# Substitutions in an antibody Fv against ThiS

The starting design is an antibody Fv that lies across the strands and adjoining loops of ThiS, a thiamine biosynthesis protein from Eubacterium.

Target: MITIIDPFGNQIQLDFYQGMTTNQALEKAQVIFDRLDIVLMNQERIIPPPFETEVEDKSTIRVLRIVSGG

Starting design: VH: EVQLVQSGAEVKKPGSSVKVSCKASGGIFSNSLISWVRQAPGQGLEWMGVILVLYNIANYAQKFQGRVTITADESTSTAYMELSSLRSEDTAVYYCARLIGGEGDPEYWGQGTLVTVSS VL: NFMLTQPHSVSESPGKTVTISCTRSSGDIGDGVVQWYQQRPGSAPTTVIYEDSKRASGVPDRFSGSIDSSSNSASLTISGLKTEDEADYYCQSLVLYRFIYVFGGGTKLTVL

The structures and outcomes here all come from computational prediction, with nothing measured at the bench. Binder residues are marked HC (heavy chain) or LC (light chain), unmarked residues belong to the target, and numbering is sequential along each chain.

In CDR-H2, HC Y55 rests against L40, Q43, R62 and L64 and hydrogen-bonds to R62, while HC I57 meets E44. HC L33 covers I66, and the backbone of HC G102, HC E103 and HC G104 hydrogen-bonds to S68 in the target's tail.

The light chain surrounds R35 with a salt bridge from LC D52, a backbone hydrogen bond from LC G32 and packing from LC V33, which also meets L36. In CDR-L3, LC L96 contacts L36, I38 and I66, LC Y97 lies against P48 and P49, and LC F99 reaches I46.

## Round 1: HC I100→V

HC I100 in CDR-H3 only grazes V67, and valine shortens it by one carbon. The variant scores level with the parent, the best design so far, and is not kept. Valine brushes V67, S68 and G69, while HC D105 and LC Y50 gain hydrogen bonds to G70. Bonds to a presumably mobile terminal glycine may be worth little.

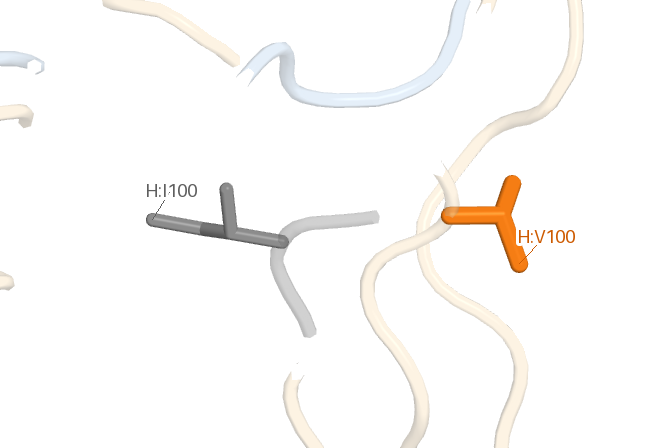
HC I100→V, with the old binder overlaid on the new pose, the old side chain gray and the new one orange; target residues, otherwise blue, are too distant to be drawn. Only one of the repeated predictions is pictured each time, with dashes for its possible hydrogen bonds; a bond that most other predictions lack is treated as absent in the text.

## Round 2: HC G104→S

Serine adds a small polar side chain to HC G104, whose backbone bonds to S68. The modelled interface is essentially no better or worse, and the parent stays. A hydrogen bond to the G69 backbone replaces the one to S68, which looks like an even trade.

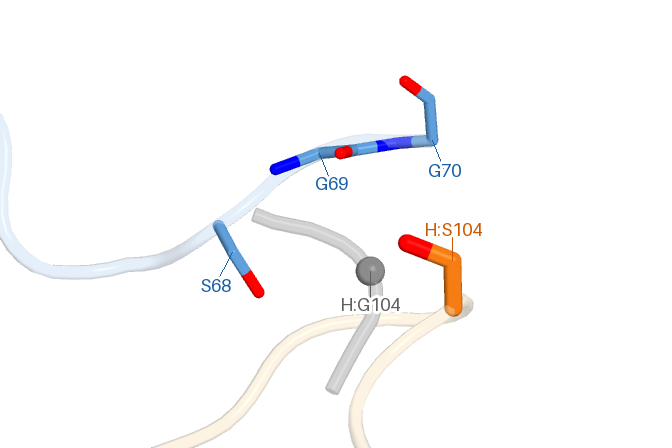
HC G104→S beside S68, G69 and G70, with the old binder overlaid on the new pose.

## Round 3: HC L52→I

HC L52 in CDR-H2 lightly touches I38 and L64. Its isomer isoleucine scores below the parent and is dropped. The variant cannot be placed reliably on the target, so there are no new contacts to read. Branching closer to the backbone may fit poorly against these strands.

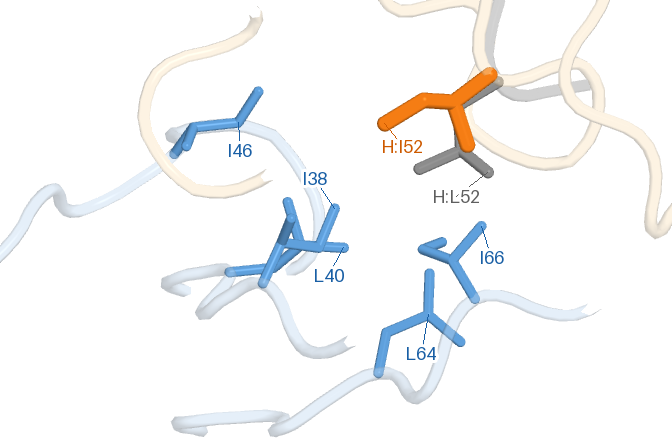
HC L52→I among I38, L40, I46, L64 and I66.

## Round 4: HC G104→Q

Glutamine puts a longer polar chain on HC G104, a backbone partner of S68. Predicted stability hardly moves, so glycine remains. The glutamine finds no lasting partner and LC V33 loses contact with L36, suggesting that neither that contact nor this particular S68 bond is essential.

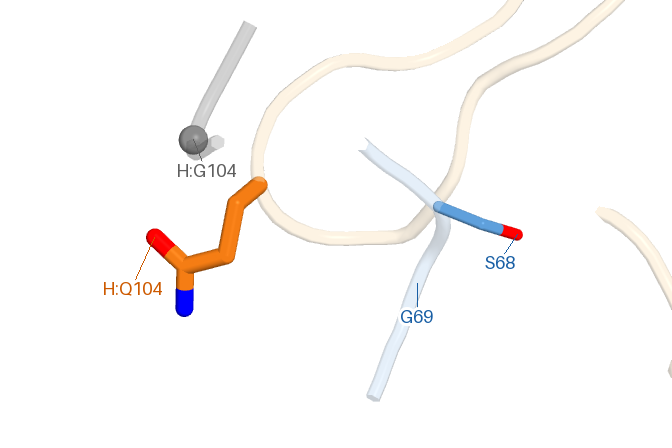
HC G104→Q near S68 and G69.

## Round 5: HC G101→H

HC G101 skims I66, V67 and S68, and histidine gives it a polar ring. The result is on a par with the parent, which is retained. Histidine makes only a glancing contact with V67, so its added bulk apparently buries little of the target.

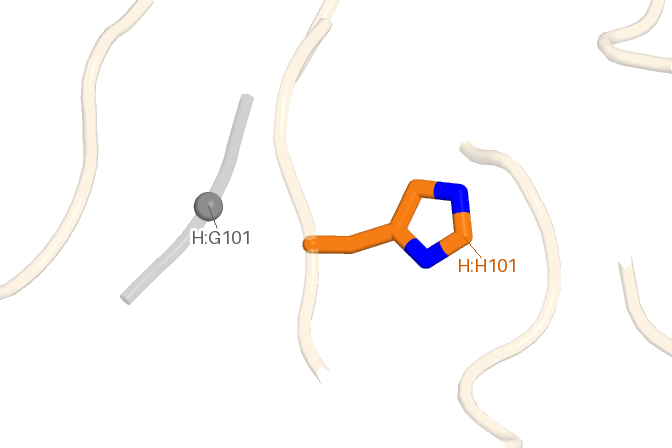
HC G101→H, with the old binder overlaid on the new pose and no target residue near enough to draw.

## Round 6: LC V33→W

LC V33 in CDR-L1 sits against R35 and L36. With tryptophan here, the modelled interface deteriorates sharply, and valine stays. No dependable pose emerges, but the indole is plausibly too large for the space beside the R35 loop.

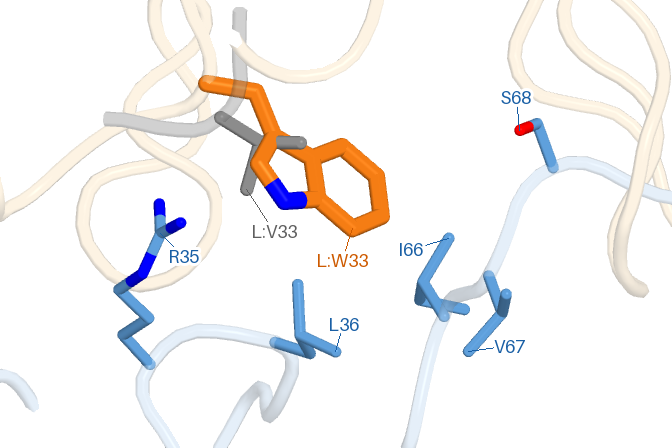
LC V33→W with R35, L36, I66, V67 and S68.

## Round 7: HC G104→R

Arginine brings length and positive charge to HC G104, next to its backbone bond with S68. It scores about the same as the parent and is not carried forward. Arginine holds no persistent contact, although HC I57 picks up I46. Serine, glutamine and arginine are all tolerated here, probably because the side chain has room to face solvent.

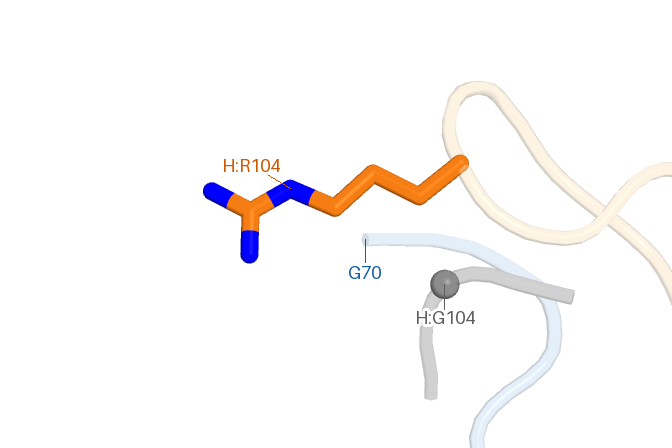
HC G104→R near G70, with the old binder overlaid on the new pose.

## Round 8: HC I57→V

Valine trims one carbon from HC I57, which leans on E44. The substitution is predicted to destabilize the complex and is set aside. The resulting pose is too uncertain to interpret, though the shorter chain may fall short of the strand that carries E44.

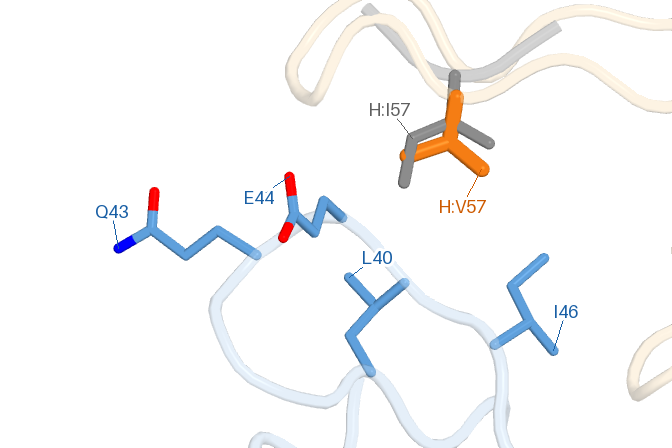
HC I57→V beside L40, Q43, E44 and I46.

## Round 9: LC V33→Q

Glutamine places a flexible amide where LC V33 meets R35 and L36. This variant scores far below the parent and is discarded. As with tryptophan, its placement on the target is unreliable. Both replacements are larger than valine despite their different chemistry, which suggests that the site needs a compact side chain.

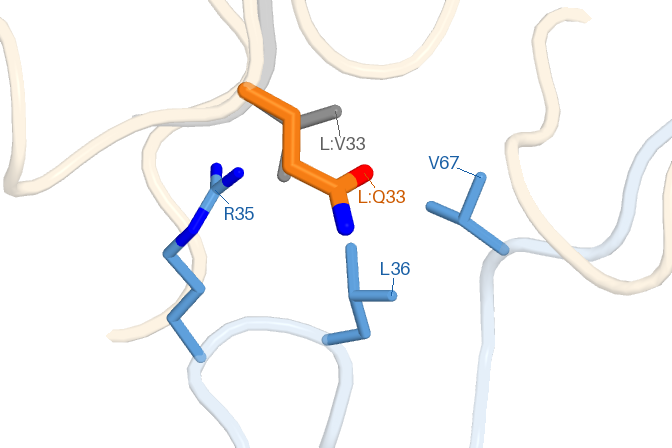
LC V33→Q with R35, L36 and V67, the variant overlaid on the parent's pose.

## Round 10: LC Y97→L

LC Y97 lies against P48 and P49, and leucine replaces its ring with a smaller aliphatic group. The modelled interface improves, and this variant becomes the parent. Leucine keeps P49 and exchanges P48 for D37. Across the interface, HC L52 now meets L64 and HC I57 meets I46, so the smaller residue may let the whole Fv settle more closely on the strands.

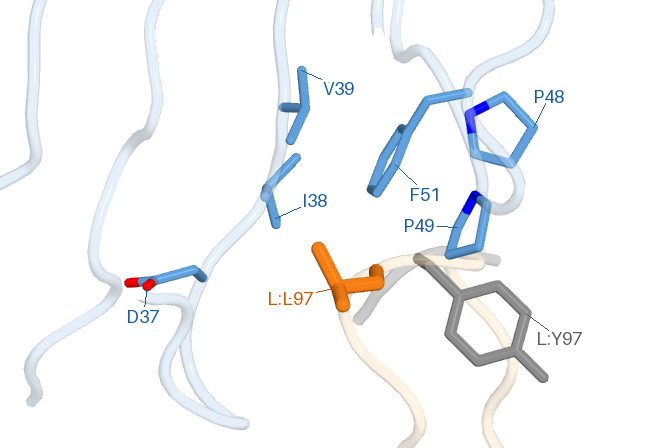
LC Y97→L among D37, I38, V39, P48, P49 and F51.

## Round 11: LC E51→L

LC E51 in CDR-L2 has only a marginal contact with L36, and leucine removes its charge. The change is predicted to stabilize the complex and joins the parent. Leucine rests against V67, although three contacts lapse: HC L52 with L64, LC V33 with L36, and LC L97 with D37. A nonpolar side chain probably suits the neighbourhood of L36 and V67 better than a carboxylate, which is costly to pull out of water without a partner.

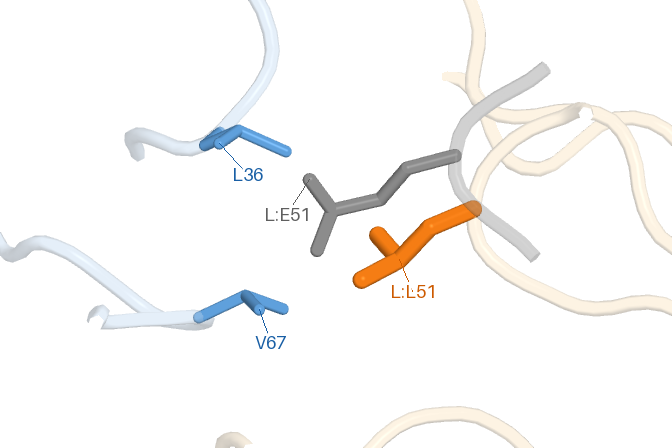
LC E51→L beside L36 and V67.

## Round 12: HC G101→I

In the current parent, HC G101 just brushes V67. With isoleucine there, the design scores far above the parent and takes its place. The new side chain lies against I66, and HC G102 gains a backbone-to-backbone hydrogen bond with the same residue. HC L52 regains L64 and LC L97 reaches R35, while HC Y55 loses L64 and LC L96 loses I38.

Isoleucine likely both buries hydrophobic surface and restrains a flexible loop in a shape suited to backbone pairing. Histidine made no difference here, albeit in an earlier parent, so bulk alone seems insufficient.

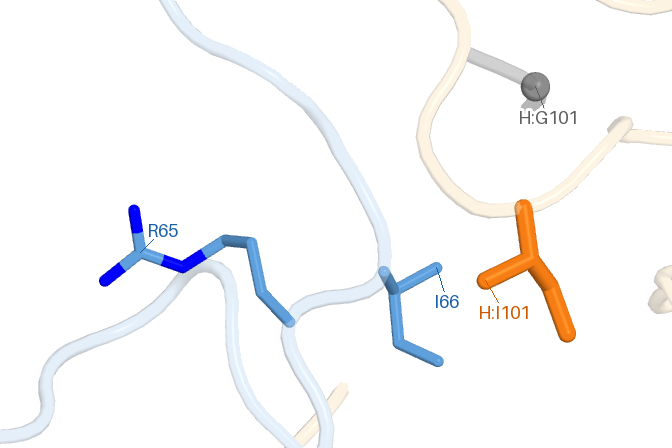
HC G101→I beside R65 and I66, with the old binder overlaid on the new pose.

## Round 13: LC D52→E

LC D52 forms the salt bridge with R35, and glutamate lengthens it by a methylene. The two designs score alike, so aspartate stays. The bridge survives, presumably because the flexible arginine can accommodate either acid.

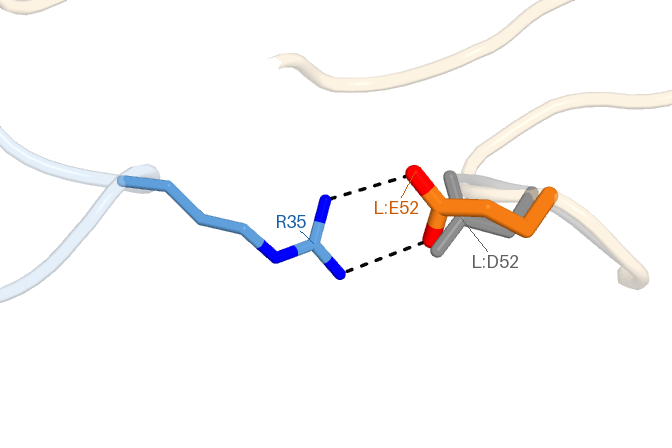
LC D52→E beside R35.

## Round 14: LC L96→A

Alanine cuts back LC L96, which spans L36 and I66. The modelled interface deteriorates, and leucine is retained. Alanine still touches I66 but loses L36, and the backbone bond between HC G102 and I66 disappears. LC V33 gains contact with R35, while LC L97 trades R35 for a backbone bond to D37. These adjustments apparently cannot make up for the missing hydrophobic bulk.

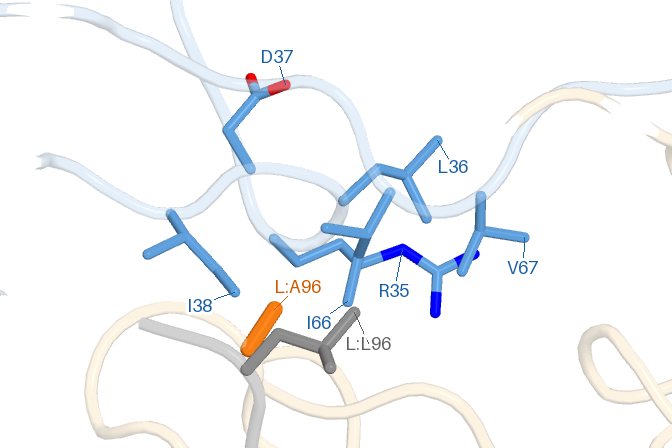
LC L96→A among R35, L36, D37, I38, I66 and V67.

## Round 15: LC F99→Q

LC F99 now covers both I38 and I46, and glutamine swaps its ring for an amide. This is predicted to destabilize the complex severely, so the parent stands. Glutamine keeps only I46, HC L33 comes away from I66, and LC L97 shifts from R35 to D37. A polar group is probably poor cover for two isoleucines, and the effect seems to spread to the heavy chain.

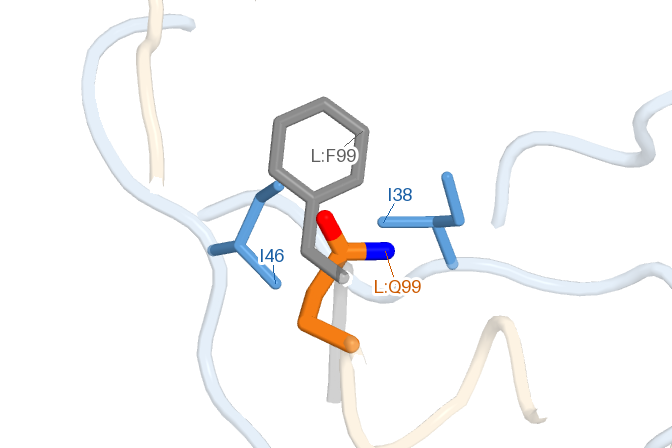
LC F99→Q beside I38 and I46.

## Round 16: LC D52→Y

Tyrosine puts a neutral aromatic ring in place of LC D52, the charged partner of R35. The variant scores far below the parent and is dropped. It yields no trustworthy pose. Since glutamate is tolerated, the loss of negative charge is the likely cause, though crowding by the ring could contribute.

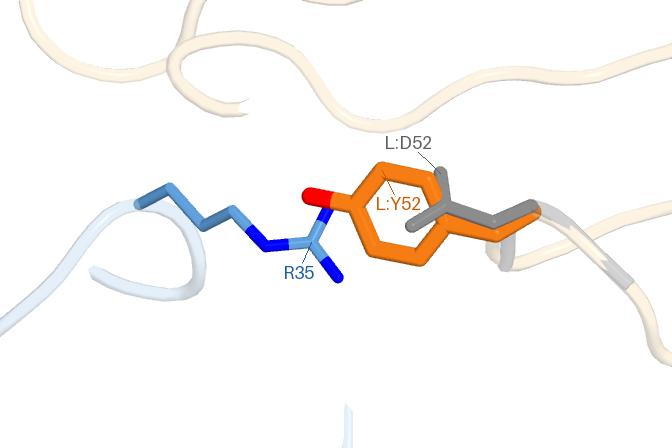
LC D52→Y beside R35, the variant overlaid on the parent's pose.

## Round 17: LC G30→H

Histidine adds a ring at LC G30, which lies just within reach of R35. Predicted stability is about unchanged, and the parent is kept. Contact with R35 remains faint, as would be expected at the rim of the interface.

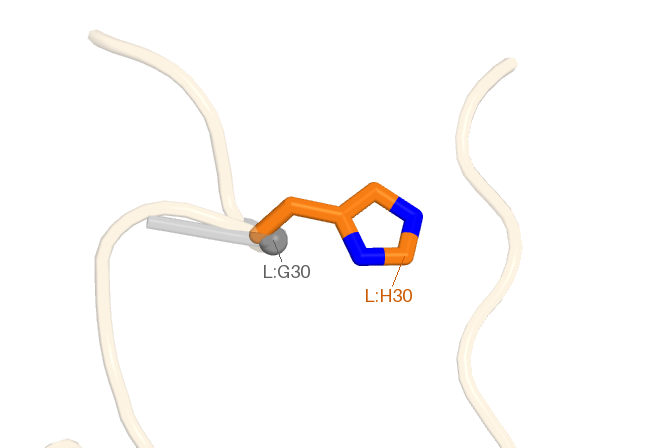
LC G30→H, with no target residue near enough to draw.

## HC G101→I / LC E51→L / LC Y97→L

The best design overall is the one from round 12, carrying these three substitutions. It scores far above the start, and its interface is predicted with confidence.

Final design: VH: EVQLVQSGAEVKKPGSSVKVSCKASGGIFSNSLISWVRQAPGQGLEWMGVILVLYNIANYAQKFQGRVTITADESTSTAYMELSSLRSEDTAVYYCARLIIGEGDPEYWGQGTLVTVSS VL: NFMLTQPHSVSESPGKTVTISCTRSSGDIGDGVVQWYQQRPGSAPTTVIYLDSKRASGVPDRFSGSIDSSSNSASLTISGLKTEDEADYYCQSLVLLRFIYVFGGGTKLTVL

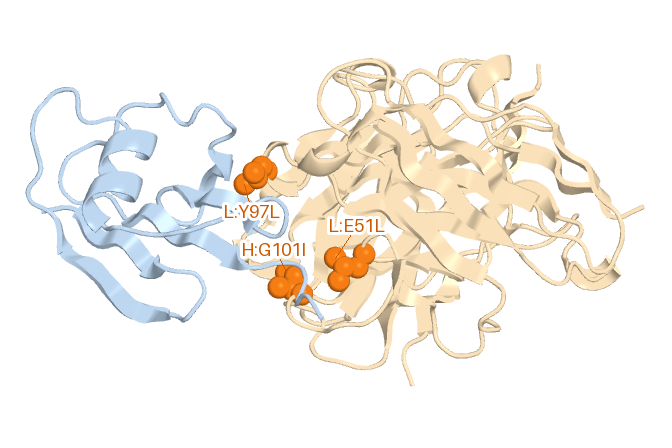
The whole final complex, with the target pale blue, the binder pale orange and the side chains of HC G101→I / LC E51→L / LC Y97→L as orange spheres.

## What ThiS wants from a binder

The predictions favor well-fitted hydrophobic cover over the target's strands and the start of its tail. I66 is central, contacted by HC L33, HC I101 and LC L96 and paired with the backbone of HC G102. Nearby, the preferred residues are leucine at LC 51 against V67 and G69, phenylalanine at LC 99 over I38 and I46, and leucine at LC 97 between the F33–R35 stretch and P49. In CDR-H2, shape appears to matter as well as hydrophobicity, with leucine favored at HC 52 and isoleucine at HC 57. HC Y55 keeps its hydrogen bond to R62, though no substitution tests it.

The main polar preference is at R35, where the models favor an acid, either aspartate or glutamate, at LC 52 and a compact valine at LC 33.

They disfavor enlarging LC V33, replacing that acid with an aromatic, shrinking LC L96 or HC I57, and making LC F99 polar. The substitutions tried at HC 100, HC 104 and LC 30 are tolerated but bring no predicted gain in binding.